The target was the RNA-binding protein KhpA from the Terrabacteria group, and the binder was a 122-residue nanobody.

Target sequence: MSSIAAESKSISGLLEYLIKSLVDDPESVTITEVERPDITVYEVRVAPGDLGRIIGKQGRVVNALRTVARAAARGERRVQVEVISDAS

Starting binder: QVQLQESGGGLVQPGGSLRLSCAASGFGGGTVIHYWVRQAPGEGREWVSVINWKLKSTYYADSVKGRFTIARDNVKNTLYLLMDSLKSDDTAVYYCAAFVIRRRELDASVHWGQGTQVTVSS

Backbone model:
């Protein structure tokens, strides 16, 4: 069965391009799209050693990623980028 | 003092072609990812294409795939968007953008040009 949500995945693809350029372990990068009624959340997971690179000093890197994601949206959807740290 | 200057926009007929250029400077020692974004009247912005020149990979929005080509001239430090088979719904202001990564400083920034108008009308 193929998905018909190609528009949402194209934003994930853009974020993946950017995040793989930021990290030391690009093979550990995953982006999960979480659809909600008024907002799409892109959950970013990276290797633990790369968390600081994705967040950046004072959140400057993750805020730049948010700026790009909002510019990639069609303007009718709210977009959020969240960095997920799984402490398991 | 990152500077991005677009040019090459204009009025074309449906089916026509244009080449947009973006002169880029002031990045310092950062790693740069270039992309194009467009904004049609009364709409939000839409990303069009992105290039990571170090990885030699490109990515396109589905709405332009097969019709647009993003390229970079490393000698001239110039980004291009080659647009073929233009349609009326490609009418927009096109912005050249840069995502600048300063890895040692744990920093990134986004920069935009002032835009160039592309109008596709018969």

The site on KhpA was mostly helical, with a hydrophobic surface formed by Leu14, Tyr17, Leu18, Leu22, Val61, Ala64, Leu65 and Val68, alongside charged residues including Asp24, Arg53, Arg60 and Arg74. Numbering is sequential along each chain and follows no antibody scheme.

All structures and binding outcomes were computed, and none was tested experimentally. Each candidate was built on and compared with the baseline, the best design up to that point.

## Candidate 1

Predicted binding of N52L+R103W+A108V fell far below the baseline. Binder Asn52 had hydrogen-bonded to target Ser21, Arg103 had formed a salt bridge with target Asp24, and Ala108 had rested against target Val61. The hydrophobic replacements could not reproduce that polar chemistry, but the complex was not reliably modeled, leaving the cause uncertain.

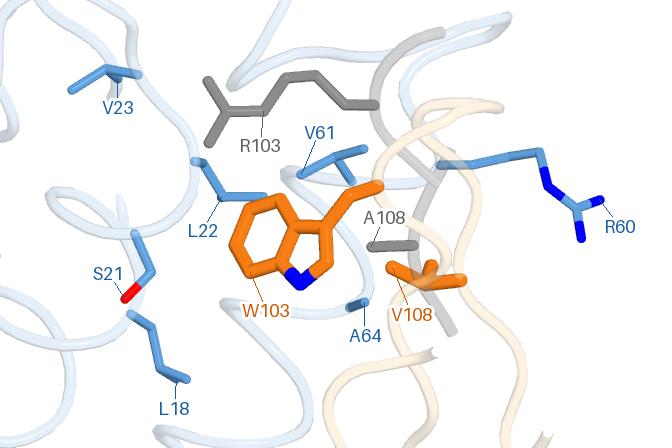
R103W and A108V near target Leu22, Val23 and Val61, with old side chains gray, new ones orange and target residues blue. The close-ups each come from a single predicted structure, whose polar contacts are dashed; the description keeps to bonds found in a majority of the models.

## Candidate 2

Introducing R103Q+D107W+V110F brought a steep decline in predicted binding. These CDR3 replacements removed the charges paired with target Asp24 and Arg60 and enlarged a valine seated against target Ala64, Thr67 and Val68. Lost attraction or crowding could have contributed, though no dependable arrangement emerged to distinguish them.

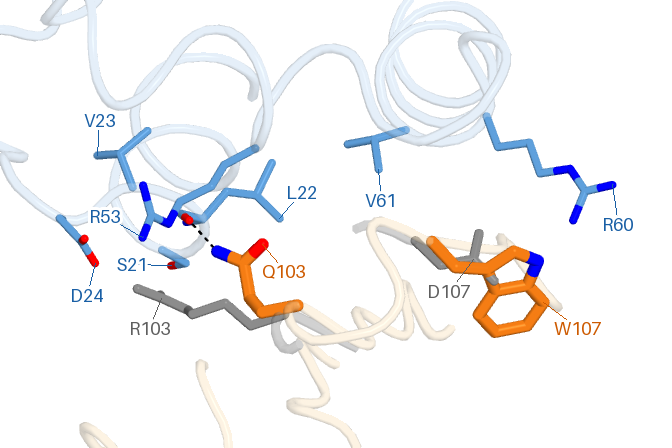
R103Q and D107W beside target Asp24, Arg53 and Arg60.

## Candidate 3

The model suggested that L55R+D107S left affinity higher than before, and it became the baseline. Binder Ser107 lay against target Arg60 in place of the salt bridge, while Arg55 in CDR2 grazed target Lys20, where leucine had made no lasting contact. Elsewhere, binder Ile33 gained contact with target Ser21, and Trp47 a hydrogen bond to target Ser10. The salt bridge thus appeared dispensable, although neither replacement could be credited alone.

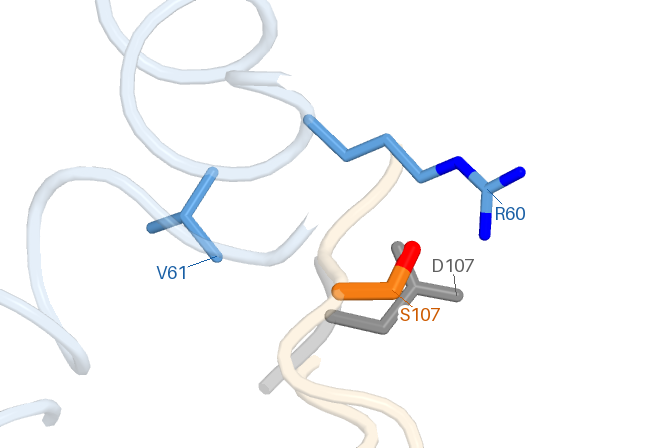
D107S beside target Arg60 and Val61.

## Candidate 4

Against the target, N52D+A108V was predicted to perform far worse than the baseline. Binder Asn52 in CDR2 had engaged target Tyr17 and Ser21, and Ala108 had met target Val61. Aspartate lacks asparagine's side-chain hydrogen-bond donor, and valine needs more room than alanine, but without a reliable structure both explanations stayed tentative.

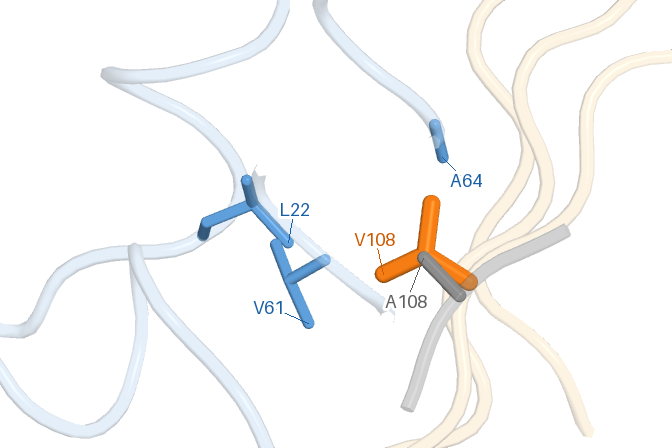
A108V near target Leu22, Val61 and Ala64.

## Candidate 5

With N52Y+R55N+R103Y in place, the nanobody was expected to bind far worse. Bulky rings replaced the amide beside target Ser21 and the charge paired with target Asp24, while binder Arg55 had only brushed target Lys20. The tyrosines seemed the likelier cause, though the binder's placement was unresolved.

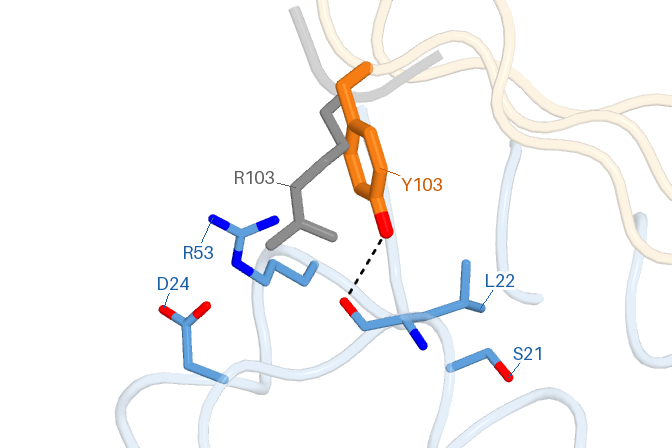
R103Y near target Leu22, Asp24 and Arg53.

## Candidate 6

In computed binding, N52D+F99Y+V110T greatly underperformed the baseline. Binder Phe99 in CDR3 had nestled among target Leu18, Leu22, Ala64, Leu65 and Val68, with binder Val110 covering adjoining surface. Hydroxyl groups may have been costly to bury there, but the charge at binder position 52 confounded that reading, and no trustworthy complex emerged.

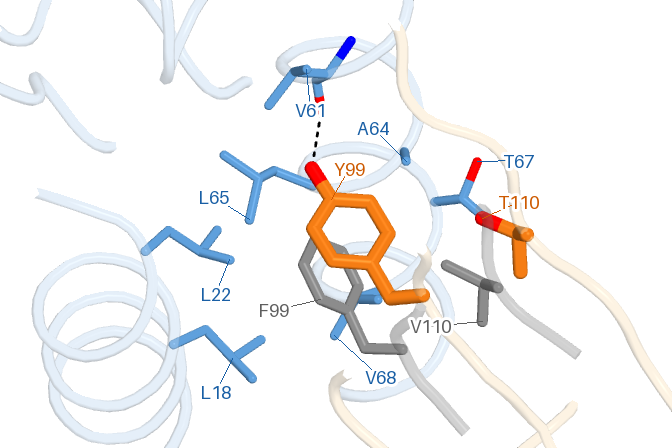
F99Y and V110T near target Leu18, Ala64, Thr67 and Val68.

## Candidate 7

Introducing F99G alone produced a large drop in predicted binding. Glycine removed the entire side chain from the target's hydrophobic patch and added backbone flexibility. Either could explain why the binder no longer found a well-defined placement.

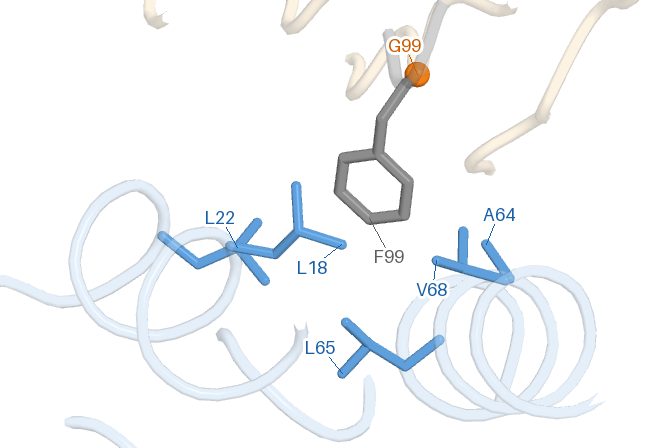
F99G laid onto the baseline's pose, near target Leu18, Leu22, Leu65 and Val68.

## Candidate 8

Modeling suggested that I33V+N52F+F99V left affinity far lower. Of their earlier partners, binder Val33 in CDR1 kept only target Leu18, and Val99 only target Val68. Binder Phe52 met target Tyr17 and Leu18 without asparagine's hydrogen bonds, and Trp47 lost its bonds to target Ser10. New contacts with target Leu22 and Val61 apparently did not compensate.

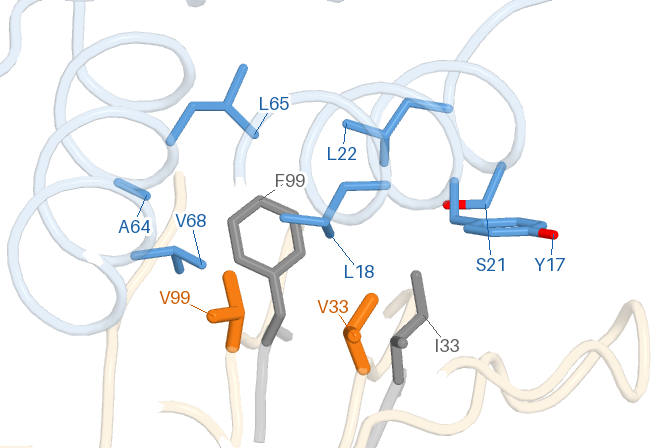
F99V and I33V near target Tyr17, Leu18, Ser21 and Val68.

## Candidate 9

R55K+R103P+S107D performed worse than the baseline in the predictions. Binder Pro103 lost the salt bridge to target Asp24 and the hydrogen bond to the target Leu22 backbone, plausibly the main cost. However, binder Lys55 also lost its faint contact, and the restored Asp107 merely skimmed target Arg60 and Val61 without recovering its salt bridge.

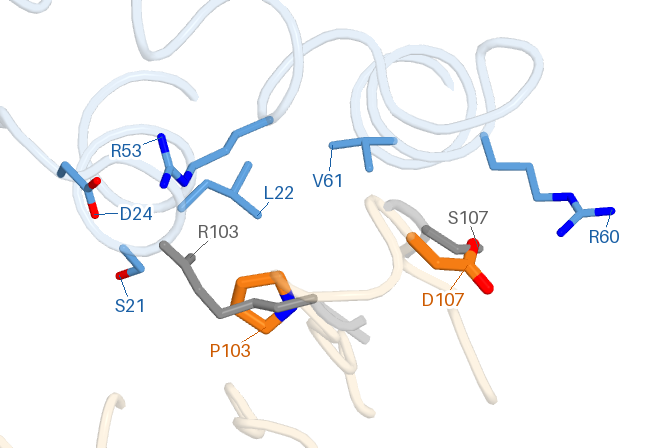
R103P and S107D near target Asp24, Arg53 and Arg60.

## Candidate 10

Carrying I51V+T58V+V110Y, the nanobody was expected to bind much more weakly. Binder Ile51 and Thr58 had only grazed target Tyr17, whereas Val110 had sat against target Ala64, Thr67 and Val68. An oversized tyrosine on that helix was a reasonable suspect, but the modeled complex was too uncertain to confirm it.

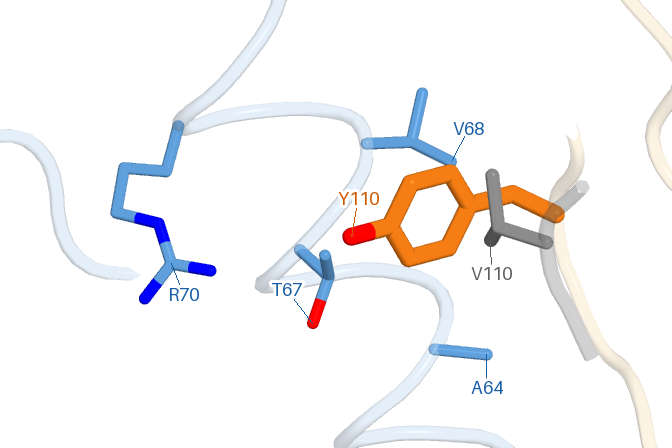
V110Y beside target Ala64, Thr67, Val68 and Arg70.

## Candidate 11

Predicted binding of F99L roughly paralleled the baseline, which was retained. Binder Leu99 kept close contact only with target Leu18, and Ile33 and Ile101 also shed contacts. Set against glycine's result, this suggested that the position needed hydrophobic bulk but not an aromatic ring.

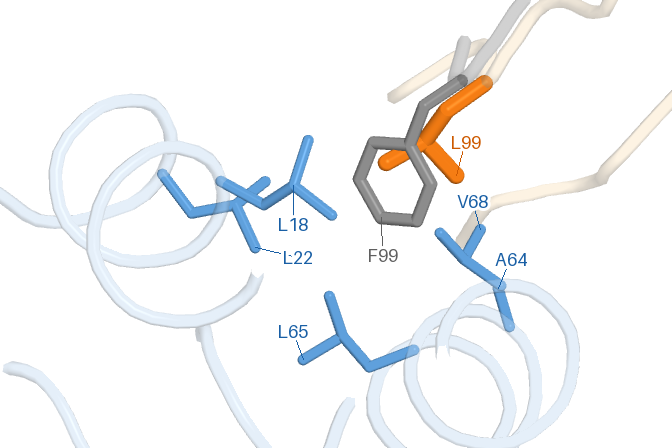
F99L among target Leu18, Leu22, Ala64, Leu65 and Val68.

## Candidate 12

Introducing K54R+F99L+I101V improved predicted binding and gave a new baseline. Binder Arg54, like the lysine before it, made no persistent contact. Leu99 lightly touched target Leu18, Ala64 and Leu65, and Val101 kept target Leu22 but lost Ser21. Binder Arg103 settled against target Arg53 while losing its hydrogen bond to target Leu22. These mostly thinner contacts did not explain the gain.

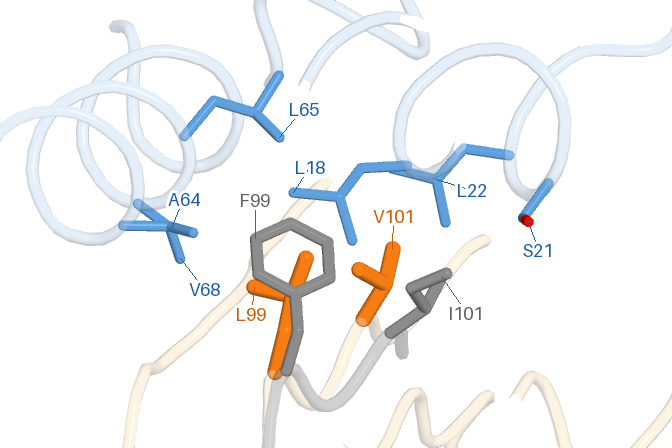
F99L and I101V near target Leu18, Ser21 and Leu22.

## Candidate 13

The model indicated that Y35I raised affinity, and it was carried forward. This CDR1 position leaned on target Val68 both before and after, while binder Asn52 lost its packing against target Tyr17. A compact aliphatic side chain may have suited the valine better, although no new contact accounted for the improvement.

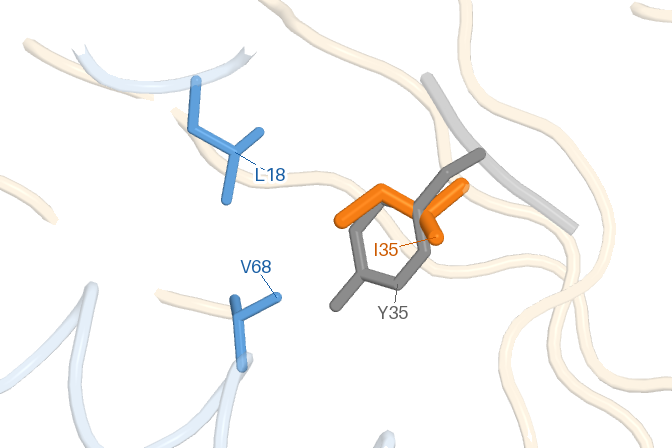
Y35I beside target Leu18 and Val68.

## Candidate 14

Against KhpA, E105Y+V110D was computed to fare far worse than the baseline. Binder Glu105 had only glanced off target Lys57, so suspicion fell on Asp110, which would bring a charge to the largely nonpolar surface around target Ala64 and Val68. No credible binding geometry was available to check this.

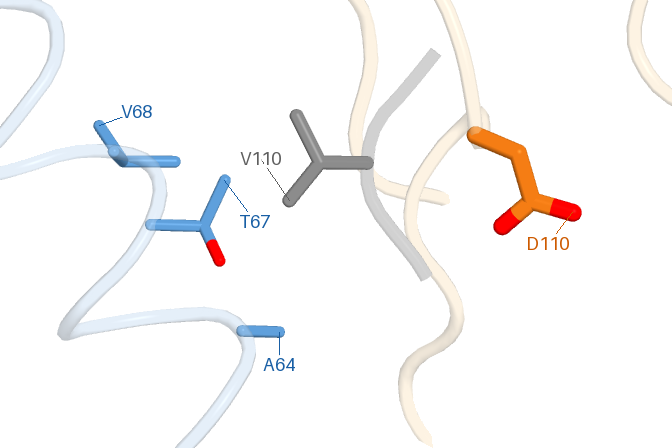
V110D laid onto the baseline's pose, beside target Ala64, Thr67 and Val68.

## Candidate 15

With N52W+S57M in place, predicted binding was far weaker. Both CDR2 positions kept their backbone hydrogen bonds to target Tyr17, and binder Trp52 pressed against target Ser21. Binder Met57 traded serine's side-chain hydrogen bond to target Tyr17 for nonpolar contact. That loss or the added bulk may have been responsible.

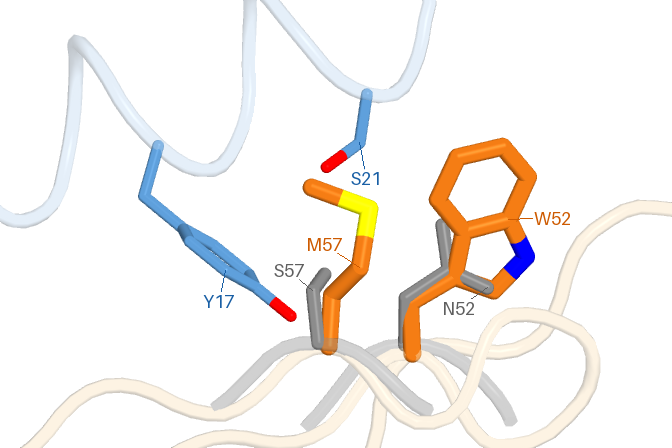
N52W and S57M beside target Tyr17 and Ser21.

## Candidate 16

Modeled binding of L99Y+L106F+A108L trailed the baseline by a wide margin. Binder Leu106 had lain along target Gly56 and Lys57, bonding backbone to backbone with the latter, while Ala108 met target Val61 and Leu99 bordered the hydrophobic patch. Enlarging all three may have crowded CDR3, though the resulting complex could not be placed reliably.

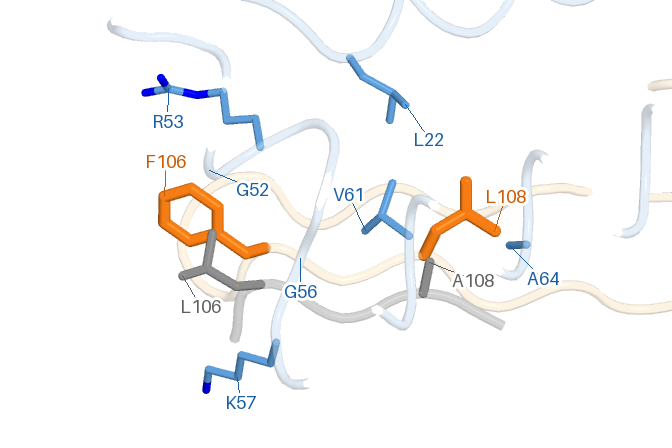
L106F and A108L near target Gly56, Lys57 and Val61.

## Final design

Candidate 13 was the best overall, carrying Y35I+K54R+L55R+F99L+I101V+D107S, with predicted binding far better than the start.

Final binder: QVQLQESGGGLVQPGGSLRLSCAASGFGGGTVIHIWVRQAPGEGREWVSVINWRRKSTYYADSVKGRFTIARDNVKNTLYLLMDSLKSDDTAVYYCAALVVRRRELSASVHWGQGTQVTVSS

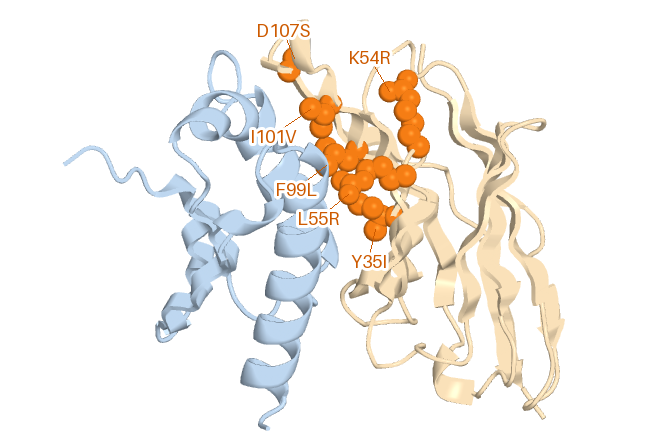
The final complex, with the target pale blue, the binder pale orange and side chains that differ from the start as orange spheres.

The predictions favored modestly sized aliphatic side chains over the target's helices: binder Ile33 and Leu99 near target Leu18, Ile35 and Val110 on target Val68, Val101 on target Leu22, and Ala108 on target Val61. Binder Trp47, Val50, Tyr59 and Trp112 extended this surface but were never varied.

Polar contacts completed the interface. Binder Asn52 and Ser57 hydrogen-bonded to target Tyr17, the Leu106 backbone paired with target Lys57, Arg103 bridged to target Asp24, and framework Glu43 and Glu46 bridged to target Arg74.

The clearest single preferences were isoleucine over tyrosine at binder position 35, and leucine or phenylalanine over glycine at 99. On evidence from combined replacements only, the predictions also favored keeping binder Asn52 and Arg103, leaving position 108 small, and avoiding aromatic or polar side chains at 110.